A surface that mixes lysines and arginines with exposed aromatic rings and a stretch of β-strand poses a threefold problem: a partner must accommodate charge, nonpolar shape and backbone hydrogen bonding at once. Here that surface belongs to a RelE/ParE family toxin of a type II toxin-antitoxin system from Methanosarcinales, and the binder is a 122-residue nanobody.

The target sequence is: MTYRVVTTPRFEKETKVLFKKDPVLFNRFKKAATSIRDNPECGKPLRNVLKGYRRVHVGHFVLIYEIDGDNNIITLVSFTHHDKAY

The starting binder is: QVQLQESGGGLVQAGGSLRLSCAASGSISSFPAVGWYRQAPGKEREFVATIRYFGSTEYADSVKGRFTISRDNAKNTVYLQMNSLKPEDTAVYYCAVSKALIPDSEEDIDYWGQGTQVTVSS

Predicted starting complex, target first:
Amino acid sequence: MTYRVVTTPRFEKETKVLFKKDPVLFNRFKKAATSIRDNPECGKPLRNVLKGYRRVHVGHFVLIYEIDGDNNIITLVSFTHHDKAY
Amino acid sequence: QVQLQESGGGLVQAGGSLRLSCAASGSISSFPAVGWYRQAPGKEREFVATIRYFGSTEYADSVKGRFTISRDNAKNTVYLQMNSLKPEDTAVYYCAVSKALIPDSEEDIDYWGQGTQVTVSS
């Protein structure tokens, strides 16, 4: 069973200019997204108001995502610079 | 639901050019990836080109440098400019959209167009 990696409007807004201007970052993101697809629980689970989400680091950015195991969907929620994510 | 309609196919001599269009009935901007596939007689459908919501493009090796994918969000349309056409480009060309950001296979495609025939004569 292979997970599908989908986006949200928020993720697309945050990444549109960033990925267009930084192909190296996009390639690093693709590797991270593929790792999440193949092993969804590889990211650290988040707590409190973000309970149910997980995160991984991609360079200086934090990728927040959630897993829908019932439908085999991983939803990319946000992609925010580490200094602004905390 | 989205319906996709290709146009711009036809018969062209080798070395010529065609521009394919794909008009969508629903919002194409709600799909992170939009692309083109083709199927020659007796062959499996193969990837041609894709464009993502941030403008990144990818091409099959066989069409690199000759084909250009683009999109016009205001017109809800995707284009494939095909230059320096060869007889081996003869195929039915399909527009495709995917909710997956990194579609690995045809199974990741959510909606297909009906196809437009491109025939390149020698």
């Amino acid at each position: 069973m292979t997970y599908r990696v989908v986006t949200t409007p928020r993720f697309e807004k945050e990444t549109k200019v960033l990925f267009k201007k930084d192909p190296v970052l996009f390639n690093r993101f693709k590797k991270a997204a593929t790792s999440i697809r193949d092993n969804p629980e590889c990211g650290k689970p988040l707590r409190n108001v973000l309970k149910g989400y997980r995160r991984v680091h991609v360079g200086h950015f934090v990728l927040i995502y959630e897993i829908d195991g019932d439908n085999n969907i991983i939803t990319l929620v946000s992609f925010t610079h580490h200094d602004k994510a905390y | 639901q989205v319906q996709l309609q290709e146009s711009g196919g036809g018969l062209v001599q080798a070395g010529g050019s065609l521009r394919l269009s794909c008009a969508a009935s629903g919002s194409i901007s709600s799909f992170p990836a939009v692309g083109w596939y083709r199927q020659a007689p007796g062959k499996e459908r193969e990837f041609v080109a894709t464009i993502r919501y941030f403008g990144s493009t990818e091409y099959a090796d066989s069409v690199k440098g000759r084909f250009t994918i683009s999109r016009d969000n205001a017109k809800n349309t995707v284009y494939l400019q095909m230059n320096s056409l060869k007889p081996e480009d003869t195929a039915v060309y399909y527009c495709a959209v995917s909710k997956a950001l990194i579609p690995d296979s045809e199974e990741d495609i959510d909606y297909w167009g009906q196809g437009t025939q491109v025939t390149v004569s020698s």

Residues are numbered sequentially along each chain, not by an antibody scheme. All structures, and all judgments of whether a swap helps, hurts or preserves binding, are computed rather than measured.

The first mutant, D110→L, replaces a CDR3 aspartate that forms a salt bridge with target R4. Made in the starting design, the swap is predicted to impair binding. No reliable bound pose emerges, but the likely cost is the ion pair, since leucine offers arginine neither a charge nor a hydrogen-bonding side chain.

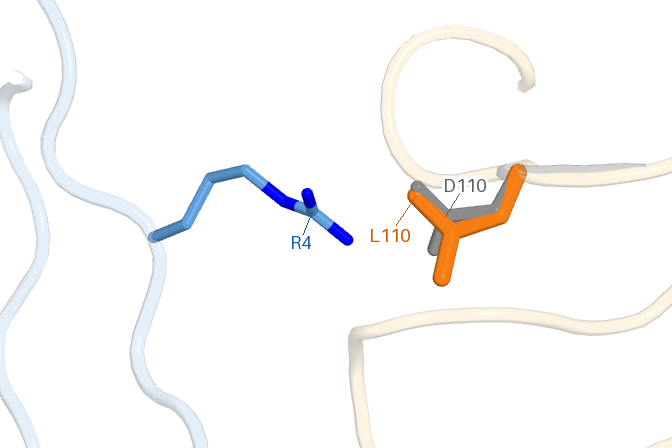
D110→L is overlaid on the earlier pose beside target R4, with the old side chain gray, the new one orange and the target's residue blue. Only one of the repeated predictions is pictured each time, with dashes for its possible hydrogen bonds; the description keeps to bonds found in a majority of the models.

In CDR2, Y53→L replaces a tyrosine that lies against target E12 and K16 and hydrogen-bonds to T15. Bearing this swap, the binder is expected to bind less strongly. Its placement is uncertain, though leucine plausibly suffers from lacking both the broad ring and the hydroxyl that suit this polar stretch of helix.

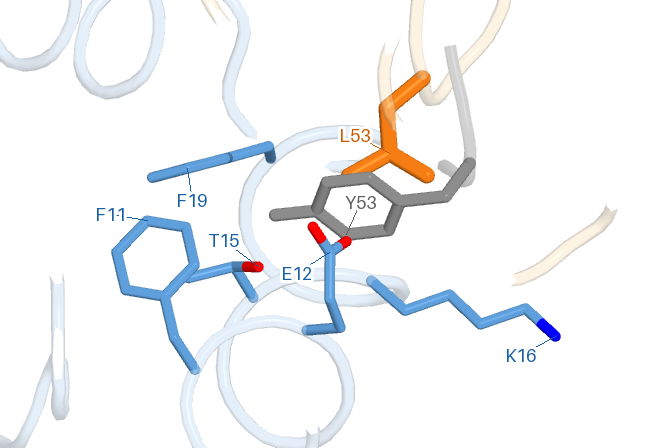
Y53→L is shown with target E12, T15 and K16.

P32→E alters a CDR1 proline that only grazes target T7 and E12. The sequence containing it is modelled as binding more loosely. The model settles on no clear pose; one possible reason is that the swap brings a carboxylate near that of target E12.

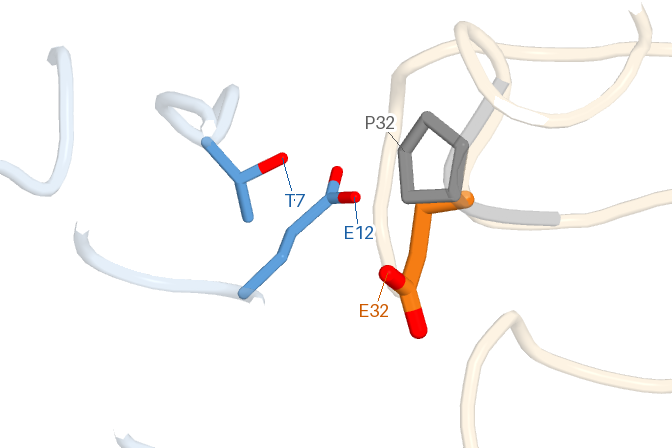
P32→E is overlaid on the earlier pose near target T7 and E12.

L101→M changes a CDR3 residue that rests against target T7 and F29 and makes a backbone-to-backbone hydrogen bond with V5. Given this swap, the mutant is expected to roughly equal the starting design, which is retained. Methionine keeps those contacts and also reaches target F19, suggesting that one flexible nonpolar chain can stand in for another.

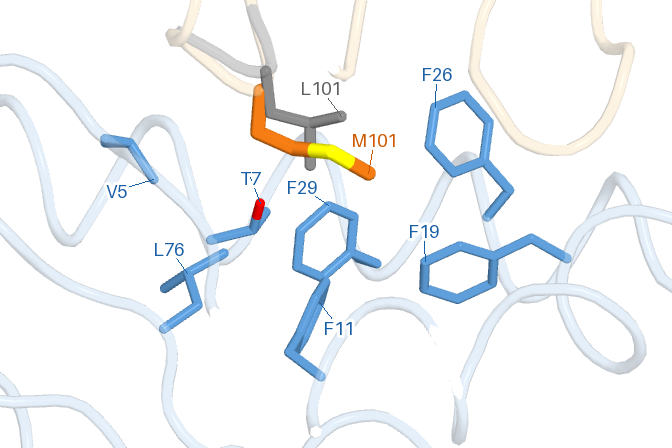
L101→M is shown among target V5, T7, F19 and F29.

F54→G removes a CDR2 ring that sits against target K16, F19 and F26. Predicted binding worsens. No dependable pose is found, but glycine would leave the aromatic patch uncovered and may also loosen the loop.

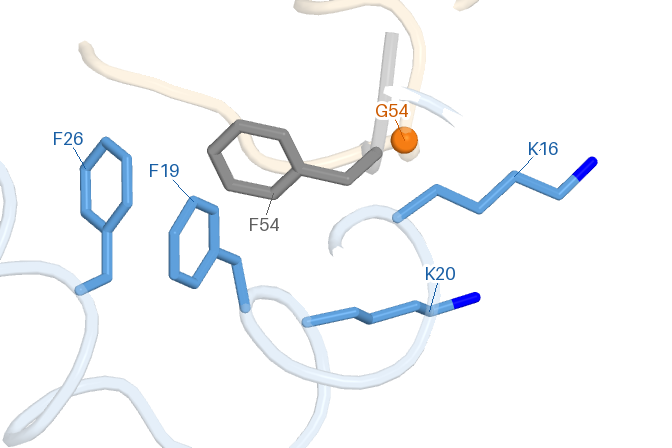
F54→G is shown with target K16, F19, K20 and F26.

D108→E lengthens a CDR3 side chain in marginal contact with target R4. Carrying it, the binder is computed to bind like the starting design, and aspartate stays. The mutant shows a backbone hydrogen bond to target R4, apparently of little consequence, and its charge is unchanged.

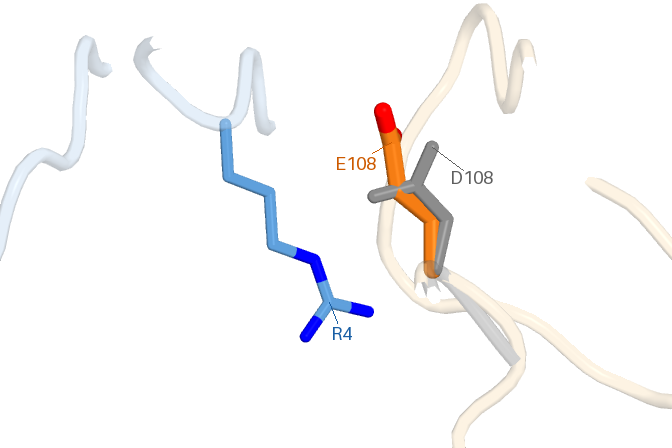
D108→E is shown beside target R4.

F54→L and I102→H come together, replacing the ring that meets target K16, F19 and F26 and a CDR3 isoleucine that leans on target K30. Introduced into the starting design, the pair impairs predicted binding. There is no trustworthy pose to inspect. Leucine may cover the aromatic patch less well, or histidine may be a poor neighbor for lysine, but the two effects cannot be separated.

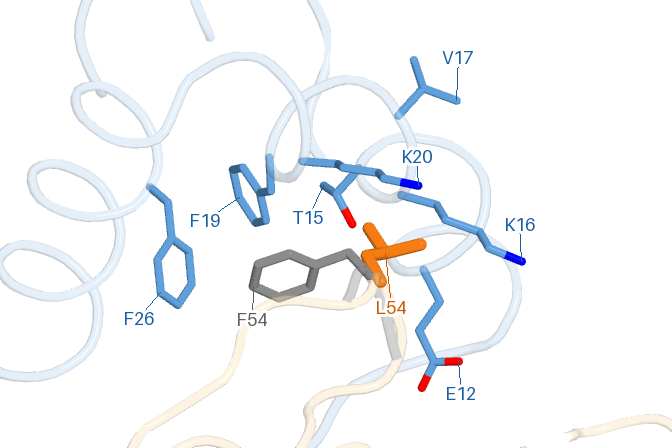
F54→L is overlaid on the earlier pose near target K16, F19 and F26.

L101→Q puts an amide where leucine touches target T7 and F29 and pairs with the V5 backbone. With this substitution, the binder is predicted to bind less strongly. Its pose is unresolved. Because the similarly sized methionine is tolerated, polarity is the probable fault: an amide gives up water for little return beside a phenyl ring.

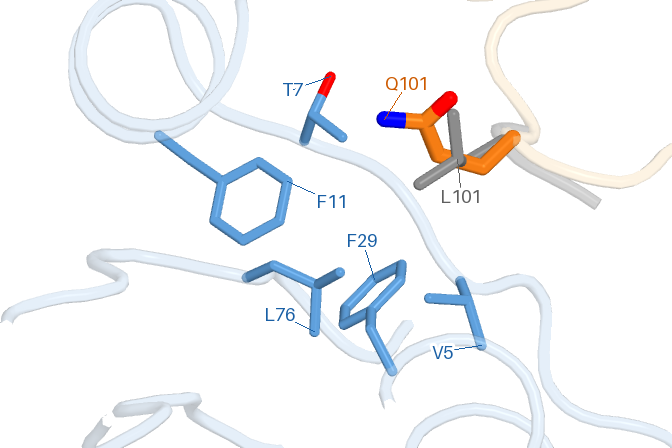
L101→Q is overlaid on the earlier pose among target V5, T7, F11 and F29.

P32→A returns to the proline at the fringe of target T7 and E12. The resulting sequence is modelled as binding about as tightly as the start, and is not carried forward. Alanine settles against target T7, while binder K99 gains contact with target V6. The proline ring thus seems dispensable, which points to charge or size as glutamate's problem.

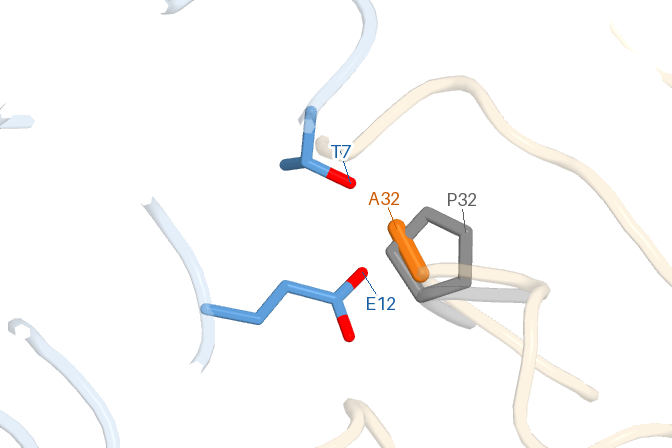
P32→A is shown with target T7 and E12.

D104→Q neutralizes a CDR3 residue that forms a salt bridge with target R37. The mutant is expected to match the starting design, so aspartate remains. Glutamine lies along the same arginine and hydrogen-bonds to it, which may repay the lost ion pair.

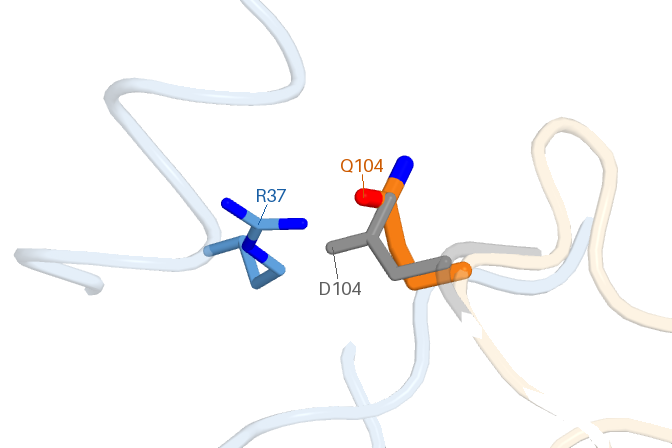
D104→Q is shown beside target R37.

F54→H and I102→L together change the ring on target K16, F19 and F26 and the isoleucine on target K30. Computed binding improves, and this mutant becomes the best design so far. Histidine keeps the ring's partners, while leucine touches target A33 as well as K30. A more polar ring may suit a patch edged by lysine, and leucine's branching may fit the helix better, but neither swap can be credited alone.

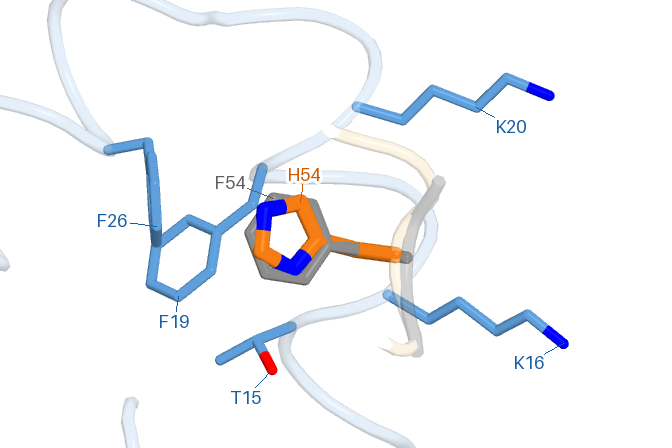
F54→H is shown with target K16, F19, K20 and F26.

On that background, R52→Y replaces a CDR2 arginine that contacts target F26 and lies near the like charge of K30. Carrying tyrosine, the binder is predicted to bind better than the best design so far, and the swap is kept. The new ring still meets target F26, although binder Y53 loses contact with target K16. The gain probably comes from relieving repulsion while keeping the aromatic surface covered.

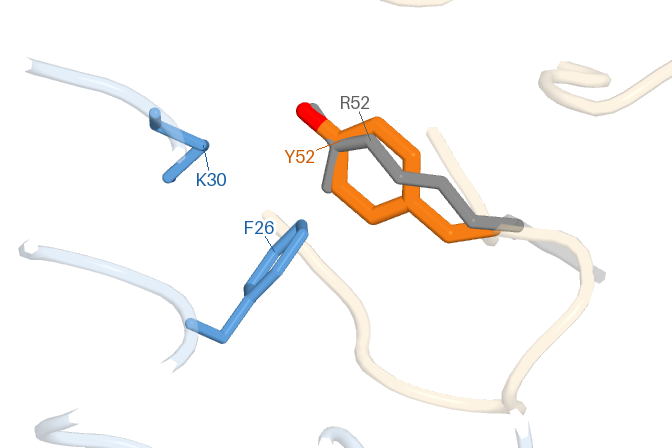
R52→Y is shown with target F26 and K30.

Y52→F and S56→Y remove the hydroxyl from the ring on target F26 and enlarge a CDR2 serine that just brushes target F19. Swapped into the best design so far, they impair modelled binding. Both new rings contact target F26, so lost packing is no evident explanation. The missing hydroxyl or the added bulk could be responsible.

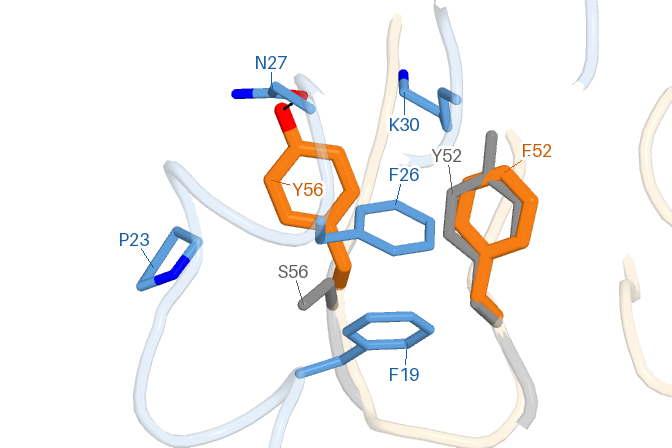
S56→Y and Y52→F are shown with target F19, P23, F26 and K30.

K99→S and L101→F alter two CDR3 residues: a lysine that skims target R4, V5 and V6, and the leucine on target V5, T7 and F29. Bearing both, the binder is expected to bind less strongly. Serine hydrogen-bonds to target R4, phenylalanine keeps leucine's contacts and adds target F26 and K30, and binder L102 shifts from target K30 to V5. The added contacts do not explain the decline; the ring may strain the loop, or the lysine may be missed.

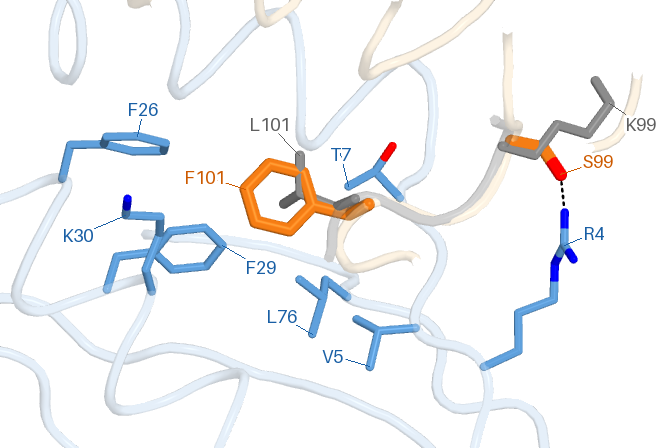
L101→F and K99→S are shown with target R4, V5, T7, F26 and F29.

L101→D places a carboxylate where leucine meets target T7 and F29 beside the backbone bond to V5. The sequence containing it is predicted to bind far more loosely than the best design so far. No credible pose results. Burying a charge against nonpolar surface probably costs even more than burying glutamine's amide.

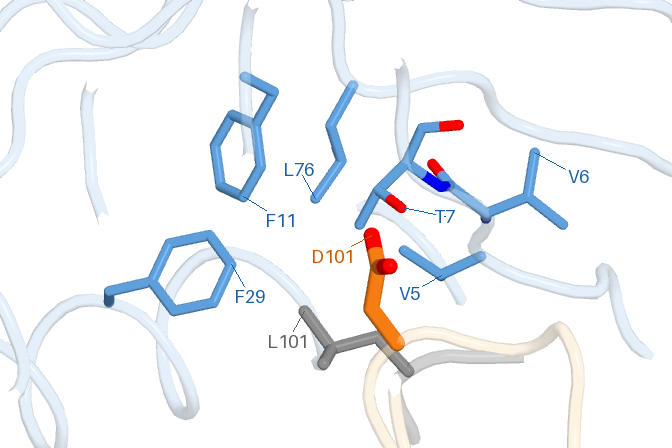
L101→D is overlaid on the earlier pose among target V5, T7, F11 and F29.

Next door, A100→D replaces an alanine in only slight contact with target R4, V5 and V6. Given this swap, the mutant is expected to surpass the best design so far, and takes its place. Aspartate lies against target R4 and hydrogen-bonds to the V5 backbone. Binder S98 also gains a hydrogen bond to target R4, and binder L102 reaches target V5. A short polar side chain appears to fasten the loop more closely to the strand.

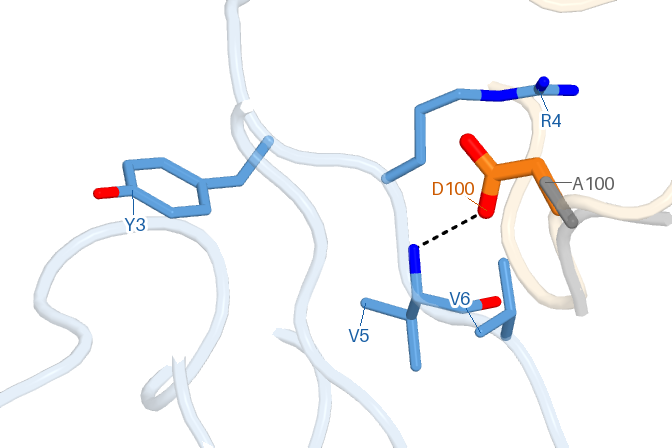
A100→D is shown with target Y3, R4, V5 and V6.

H54→M exchanges the ring on target K16, F19 and F26 for a flexible thioether. Predicted binding holds, and histidine stays. Methionine keeps those partners and adds target K20; binder S56 gains target F26, while binder L102 loses target K30. Covering this patch seems to matter more than aromaticity.

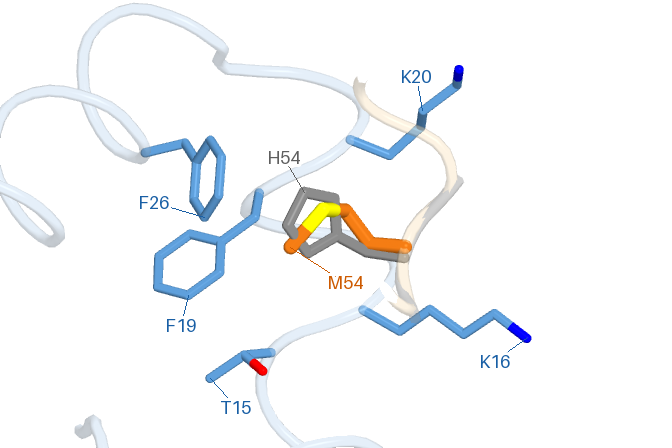
H54→M is shown with target K16, F19, K20 and F26.

S56→I enlarges a serine that scarcely reaches target F19 and K20. Carrying it, the binder is computed to bind worse than the best design so far. Isoleucine touches target K20, P23 and F26, so the contacts alone do not account for the loss. Together with the earlier mutant bearing tyrosine here, it suggests that bulk is unwelcome.

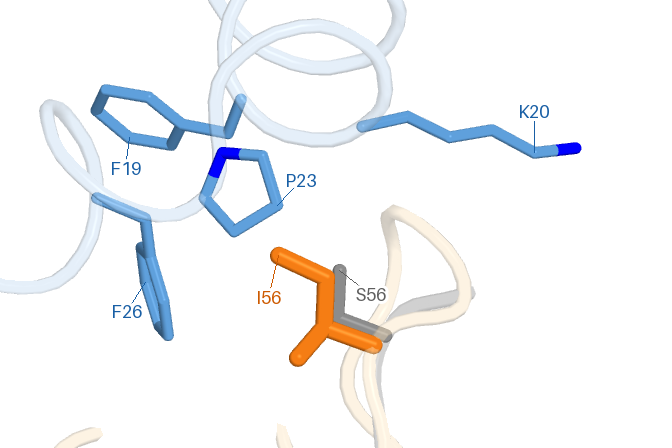
S56→I is shown with target F19, K20, P23 and F26.

D100→N removes the charge from the residue that lies against target R4 and bonds to the V5 backbone. In the best design so far, the swap leaves predicted binding essentially unaltered, and aspartate is retained. Asparagine preserves both contacts, although binder S98 loses its bond to target R4 and binder L102 leaves target K30. The advantage over alanine therefore probably lies in shape and hydrogen bonding more than in charge.

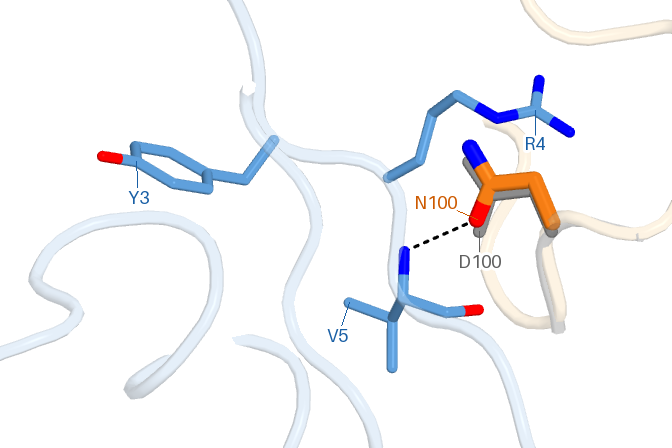
D100→N is shown with target Y3, R4 and V5.

The best design overall carries R52→Y, F54→H, A100→D and I102→L. It is predicted to bind far better than the start, with a confidently modelled interface.

Its sequence is: QVQLQESGGGLVQAGGSLRLSCAASGSISSFPAVGWYRQAPGKEREFVATIYYHGSTEYADSVKGRFTISRDNAKNTVYLQMNSLKPEDTAVYYCAVSKDLLPDSEEDIDYWGQGTQVTVSS

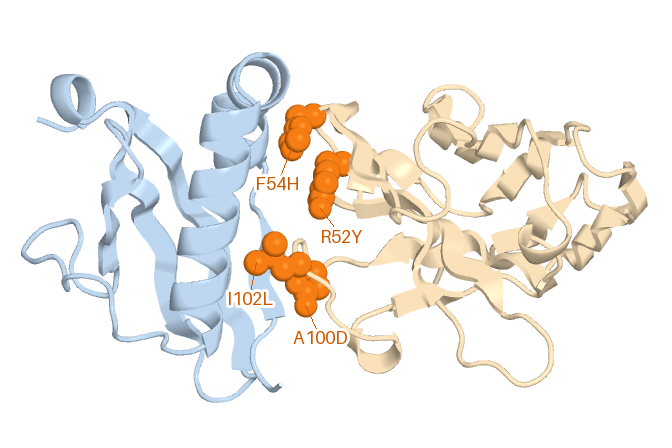
The final complex is shown with the target pale blue, the binder pale orange and the side chains that differ from the start as orange spheres.

The predictions favor a binder that holds the target's strand with CDR3 and covers its helical aromatic patch with CDR2. In CDR3, position 101 pairs with the backbone of target V5 and wants a flexible nonpolar side chain, leucine or methionine, against F29. Position 100 wants a short hydrogen-bonding group, aspartate or asparagine. Binder D110 is best kept opposite target R4, whereas target R37 accepts either aspartate or glutamine at binder position 104. Leucine serves at 102, though its benefit is seen only alongside histidine at 54.

In CDR2, the favored residues are tyrosine at 52 against target F26, tyrosine at 53 bonding to target T15, and histidine or methionine at 54 across target F19 and F26. Binder E58 pairs with target K30 in the model, but is untested. The predictions argue against polarity, and above all a carboxylate, at 101, and against arginine at 52, glycine at 54, glutamate at 32 and bulk at 56. On this site, the placement of each kind of chemistry appears to count for more than the sheer extent of contact.